The starting design was a 92-residue helical minibinder set against the RNA polymerase sigma factor SigS of Staphylococcus aureus.

Target sequence: MKFNDVYNKHHKIIHHLLKKYNISYNYDEYYQLLLIKMWQLSQIYKPSSNQSLSSFLFMRLNFYLIDLFRQQKRLNDIILCENHSPILTEQPTYFNEYDLRLQDVCALLNHRERQWLMLYLEGYKQYEIADIMSLSTSTIKLIKASVKRKCQRFFK

Starting binder: SLEERILEAFKLGDEDFQEELLELIEDMAVKIKKGIKKSGNPALAKIYRKVKKLQKRAAKAKNDQKELGKILTEAMQLDEEYEKIMREEENQ

In silico complex, binder last:
Amino acid sequence: MKFNDVYNKHHKIIHHLLKKYNISYNYDEYYQLLLIKMWQLSQIYKPSSNQSLSSFLFMRLNFYLIDLFRQQKRLNDIILCENHSPILTEQPTYFNEYDLRLQDVCALLNHRERQWLMLYLEGYKQYEIADIMSLSTSTIKLIKASVKRKCQRFFK
Amino acid sequence: SLEERILEAFKLGDEDFQEELLELIEDMAVKIKKGIKKSGNPALAKIYRKVKKLQKRAAKAKNDQKELGKILTEAMQLDEEYEKIMREEENQ
């Protein structure tokens, strides 16, 4: 698959992600990082009945960008700790509590429901989730309703 | 927080489950009817008829939460059958 063909068809994914996260200061740097990653992903993409190239690129680029933000957040947290802020040292405890509750909820969910919930918790809007999962908005609404009912047992 | 985001999703859907399910099934029926116009596959018409039967069952279920849950599960199964057919035809 040639790079120019991938770029011409899918480069708007990069603009969409950068706009979604309000990236303006380092726009060109993030754009280049996502462009390189998009090309690498296009080289390893294998066609399947469950995922289009557009959906594959969007999901992988989005998670890559989130990982970049997590790395930057960890660096910022280290700098703030060096400024003697004791509040910042309590962040690691949040993962244990969320992980346990998330595991209990995910045990009730099938694969599509887990994928939808993870994307929802990352802040994606329903139309974005539909595009990422290559499903219609009608199907996404059905999945949301199922997750809602299953989660209601957990929070009663 | 995680709990707040999950609760927000459920608070915003503070509708009667029967009403929510009827709306979901109607959206699904509209989608399938458009798919029938695009495809000559007779399996789509069969799926559509099953969806219309589910719609009638949901309308009669009232506040029967077990029946409404069973109908939602069946609706999701029919939706997967529809989407599988449409995906396979796209790849041809």

Binder helix 1 laid Leu2, Ile6 and Phe10 on a largely hydrophobic patch that included target Leu121, Val147 and Phe155. On helix 2, Glu20 and Asp27 formed salt bridges with target Lys148 and Lys141, while Lys31 hydrogen-bonded to target Ser136 and Thr139. Helix 4 placed Leu72, Met76 and Asp79 along the target stretch from Thr139 to Ser146.

Nothing was measured; all structures and outcomes here are computed predictions. Each variant carried swaps in the current lead, the best binder so far, initially the starting design.

Per the prediction, Glu3→Gln, Ile6→Leu, Lys31→Glu and Gln65→Asn together appeared to compromise binding. Leu6 found target Tyr98 and Leu102, but position 3 lost its salt bridge to target Arg101, and Glu31 lacked the lysine's hydrogen bonds. The polar losses may have outweighed the new packing.

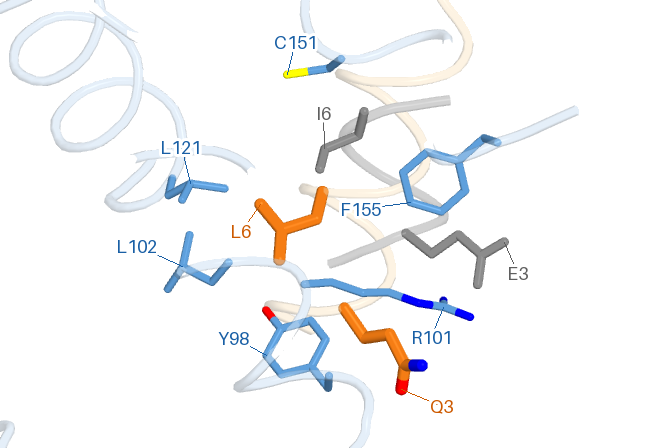
Ile6→Leu and Glu3→Gln, with old side chains gray, new ones orange, and target residues including Tyr98, Arg101 and Leu121 blue. Here and below, any dashes link polar atoms that lie close in one sampled model; the text goes by what most predictions agree on, which may be fewer bonds.

The modelled grip of the Leu7→Pro, Phe17→Trp and Lys31→Glu variant loosened. The binder shifted, and Glu31 made no lasting contact, while Trp17 lay against target Arg149 as phenylalanine had. Glutamate cannot donate hydrogen bonds as lysine does, a plausible cost, though proline may also have disturbed helix 1.

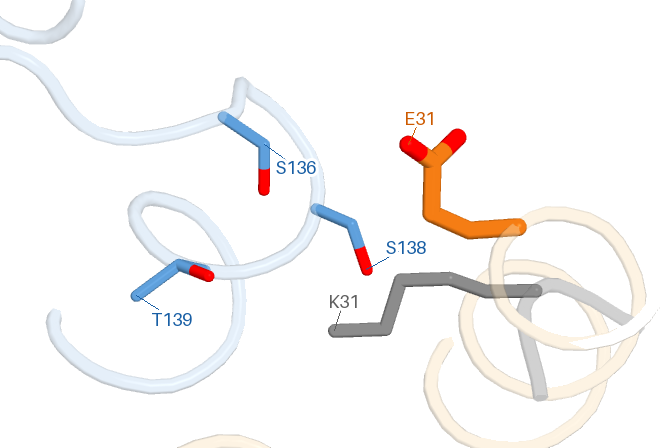
Lys31→Glu beside target Ser136, Ser138 and Thr139.

With Leu7→Pro, Leu12→Ile and Asp79→Asn, predicted affinity stayed about where it was, and the lead was unchanged. Pro7 and Ile12 reached target Tyr98 and Gln152, and Asn79 preserved the hydrogen bond to target Thr139. Losing the salt bridge from binder Glu80 to target Arg112 perhaps offset the gains.

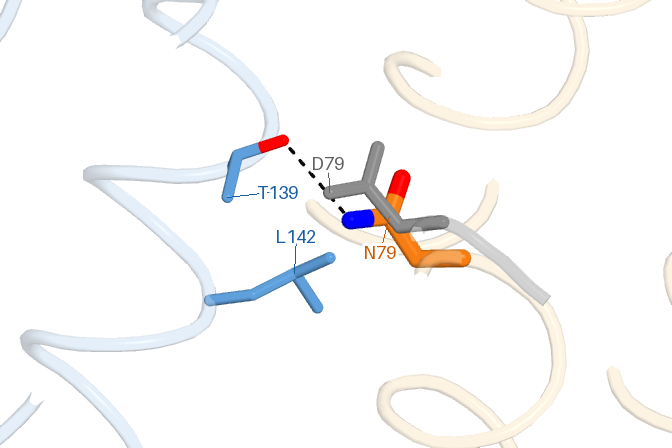
Asp79→Asn with target Thr139 and Leu142.

When Phe10→Trp, Asp79→Ser and Glu83→Leu were made, computed binding went down sharply. The binder could not be placed reliably, so its new contacts were unknown. Phe10 had nestled against target Val147, Lys148 and Cys151, where tryptophan may be too bulky, and serine may be too short to replace Asp79 at target Thr139.

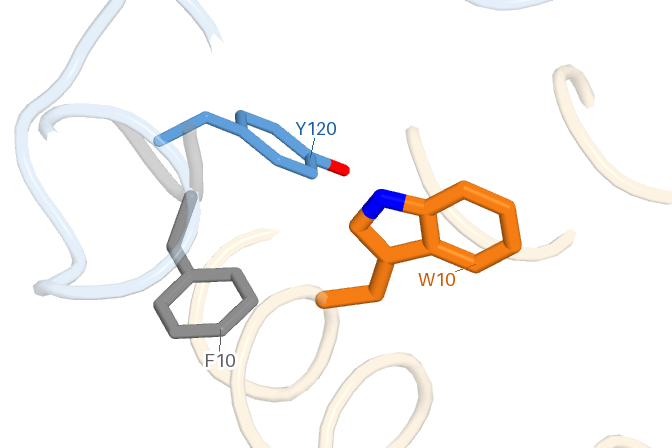
Phe10→Trp with target Tyr120, the old binder overlaid on the new pose.

In the model, Glu15→Val, Glu23→Lys and Leu72→Val appeared roughly neutral, and were not kept. Positions 15 and 23 stayed off the interface. Leu72 had rested on target Ala145 and Ser146, whereas the shorter valine only grazed the surface. New helix 1 contacts with target Tyr98 may have compensated.

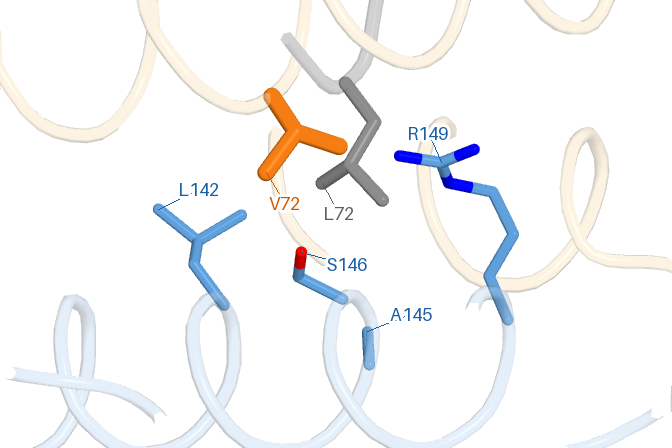
Leu72→Val near target Leu142, Ala145, Ser146 and Arg149.

The predicted grip of the Glu3→Gln, Phe17→Trp, Gly69→Asp and Met76→Leu variant tightened, making it the current lead. Where glycine had offered no contact, Asp69 formed salt bridges with target Arg149 and Arg153. The broader ring of Trp17 covered target Ala145 as well as Arg149. These additions probably outweighed Gln3 giving up the bridge to target Arg101 and Leu76 touching only target Leu142, although no swap was tested alone.

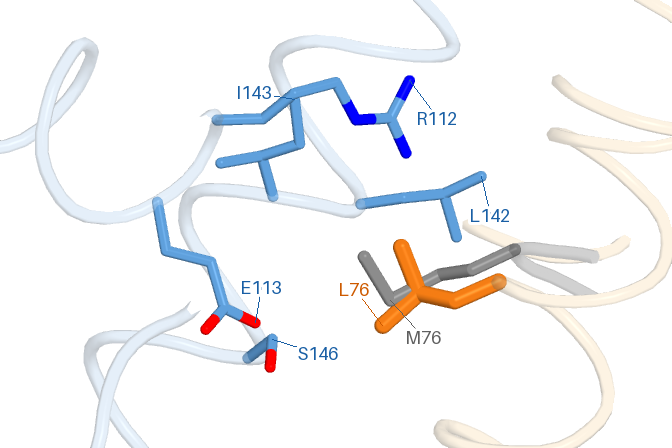
Met76→Leu with target residues including Leu142, Ile143 and Ser146.

With Asp27→Thr, Gln65→Tyr, Asp69→Trp and Glu80→Tyr, expected affinity fell steeply, and no dependable arrangement emerged. The replaced acids had paired with target Lys141, Arg149, Arg153 and Arg112, and Gln65 had hydrogen-bonded to target Arg149. Removing so much negative charge likely spoiled the match to this basic surface.

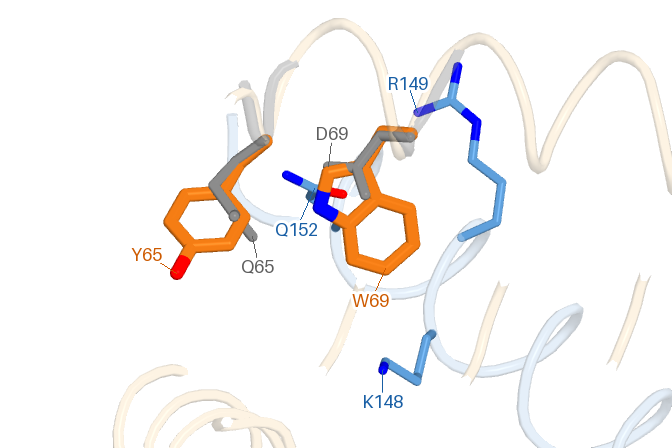
Asp69→Trp and Gln65→Tyr with target Lys148, Arg149 and Gln152, the old binder overlaid on the new pose.

Making Trp17→Phe, Lys31→Gly and Asp69→Asn sent predicted binding far down. Phe17 no longer reached target Ala145, Gly31 had no side chain for target Ser136 and Thr139, and Asn69 merely brushed target Arg149. Since asparagine is about the size of aspartate, the missing charge probably explains that last loss.

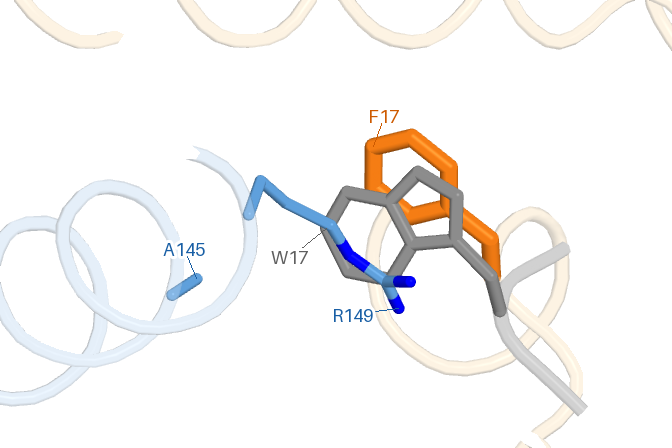
Trp17→Phe beside target Ala145 and Arg149.

Per the calculation, Phe10→Ile, Gly13→His and Lys31→Ser appeared to weaken binding. Ile10 lost the ring's contacts with target Trp116 and Val147, and Ser31 only skimmed the target serines, without lysine's hydrogen bonds. His13 gained target Lys148 and Gln152, apparently too little to make up the difference.

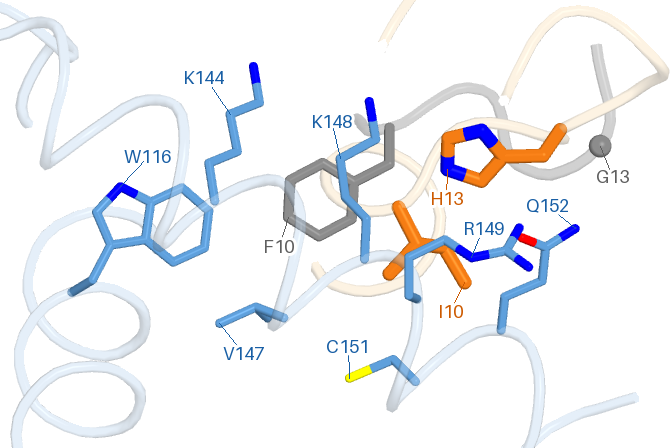
Phe10→Ile and Gly13→His with target residues including Trp116, Val147, Lys148 and Gln152.

The computed grip of the Arg5→Met, Gln65→Asn and Glu89→Leu variant tightened slightly, and it became the current lead. Met5 gave up arginine's hydrogen bond to the backbone of target Leu121, Asn65 lost the one to target Arg149, and position 89 remained out of contact. These changes do not explain the gain.

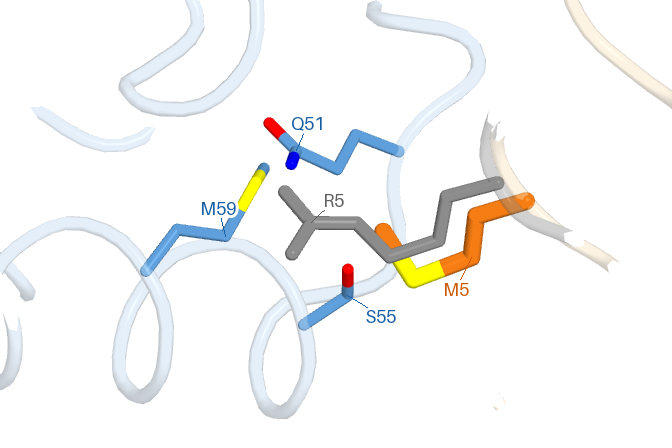
Arg5→Met with target Gln51, Ser55 and Met59, the old binder overlaid on the new pose.

With Ile6→Tyr, Asp69→Glu and Asp79→Tyr, modelled affinity fell a long way, and the binder's placement became uncertain. Ile6 had fitted against target Cys151 and Phe155, and Asp79 against target Thr139 and Leu142. Tyrosine may crowd either site, while Glu69 kept the charge but may have held it too far out.

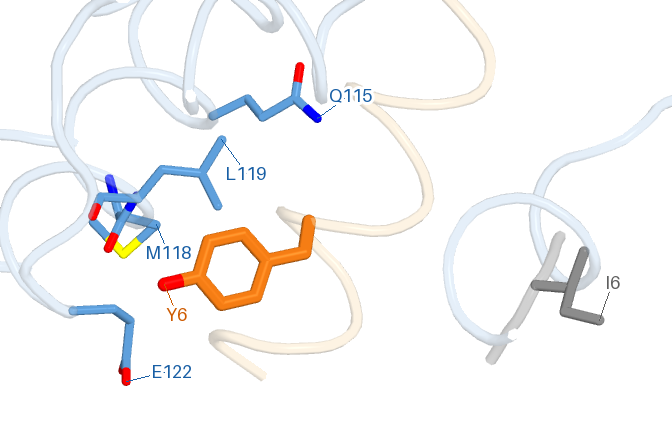
Ile6→Tyr with target Gln115, Met118, Leu119 and Glu122, the old binder overlaid on the new pose.

When Gln3→Met, Met5→Pro, Glu20→Trp and Leu72→Tyr were made, expected binding dropped sharply, leaving no trustworthy structure to inspect. Likely costs were the loss of the acid facing target Lys148, a proline within helix 1, and a large ring where leucine had met target Ala145 and Ser146.

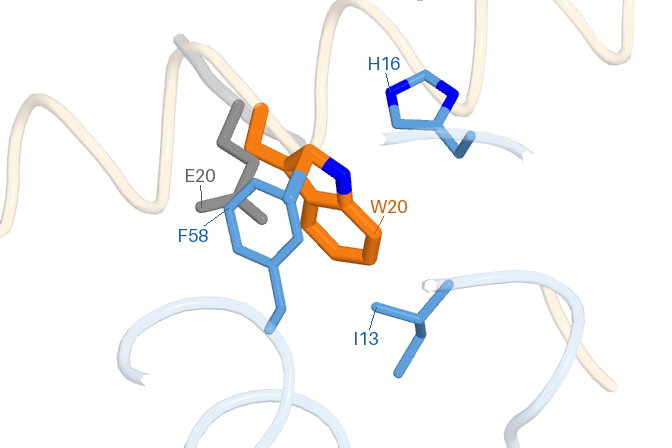
Glu20→Trp with target Ile13, His16 and Phe58, the old binder overlaid on the new pose.

In the prediction, Gln3→Glu, Met5→Arg and Trp17→Phe, all returns to starting residues, appeared to compromise binding. Glu3 recovered its salt bridge to target Arg101 and Arg5 its hydrogen bond to target Leu121, but Phe17 lost target Ala145. The larger ring may have been worth more than those polar links, which must compete with water.

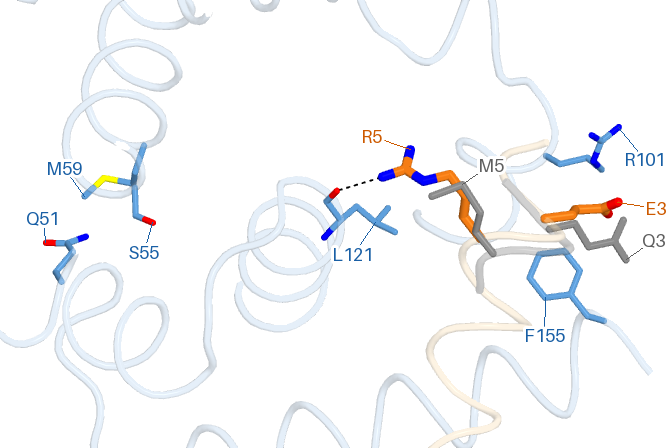
Gln3→Glu and Met5→Arg with target residues including Arg101, Leu121 and Phe155.

The predicted grip of the Leu2→Ser, Trp17→Phe and Asp79→Glu variant loosened greatly, and its position was unresolved. Leu2 had sat among target Tyr98, Leu102 and Leu121, a greasy site probably ill suited to serine. The smaller ring at 17 and longer acid at 79 may have added to the loss.

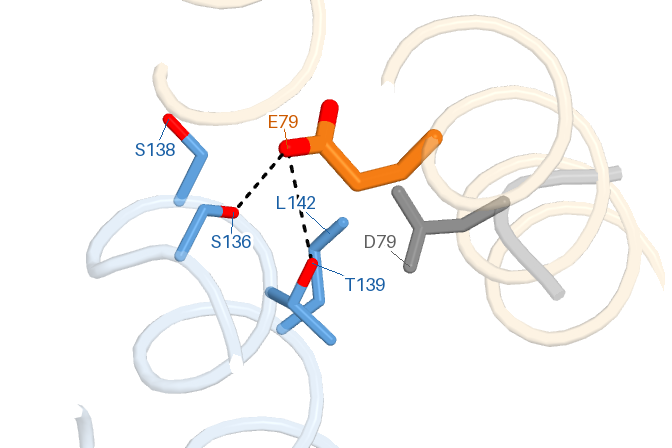
Asp79→Glu with target Ser136, Ser138, Thr139 and Leu142.

With Met5→Leu, Ile6→Leu and Asp79→Asn, computed affinity rose slightly, giving a new lead. Leu5 reached target Leu121, which methionine had not, Leu6 stayed on target Phe155, and Asn79 kept the hydrogen bond to target Thr139. Binder Leu12 also met target Phe155, though Asp69 lost its bridge to target Arg153. Better hydrophobic packing is a plausible reason for the small gain.

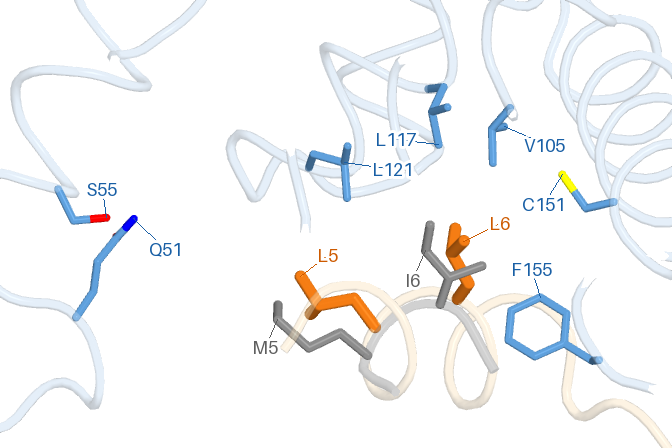
Ile6→Leu and Met5→Leu with target residues including Leu121, Cys151 and Phe155.

That variant was the best overall, with a confidently modelled interface and predicted binding far better than at the start. It carried Glu3→Gln, Arg5→Leu, Ile6→Leu, Phe17→Trp, Gln65→Asn, Gly69→Asp, Met76→Leu, Asp79→Asn and Glu89→Leu.

Final binder: SLQELLLEAFKLGDEDWQEELLELIEDMAVKIKKGIKKSGNPALAKIYRKVKKLQKRAAKAKNDNKELDKILTEALQLNEEYEKIMRELENQ

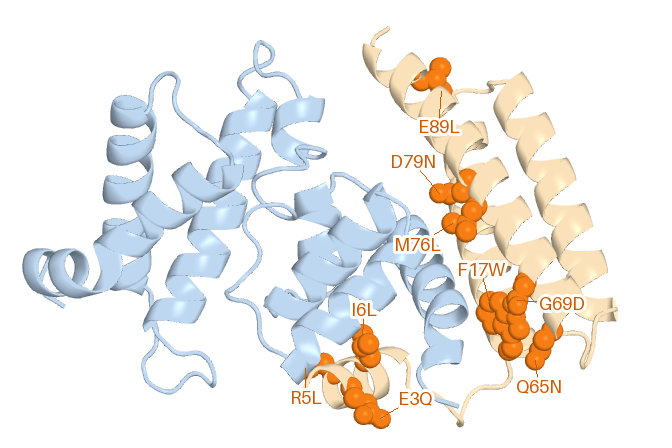
The whole final complex, with the target pale blue, the binder pale orange, and side chains that differ from the start as orange spheres.

Because the swaps came in groups, the preferences of single positions remain inferences. The predictions favor a hydrophobic face on binder helix 1, with leucines at 2, 5 and 6 for the patch around target Leu121 and Phe155, and phenylalanine at 10 for target Trp116 and Val147. They also favor tryptophan at 17 against target Arg149, and medium aliphatic side chains at 72 and 76.

Around that packing, they favor acids at binder positions 20, 27 and 69, facing target Lys148, Lys141 and Arg149. The hydroxyl groups of target Ser136, Ser138 and Thr139 appear to suit a long hydrogen-bond donor, lysine, at 31 and a compact aspartate or asparagine at 79. The predictions argue against replacing binder Lys31 or Phe10, shrinking Trp17, making position 2 polar, or trading interface acids and aliphatic residues for bulky aromatics.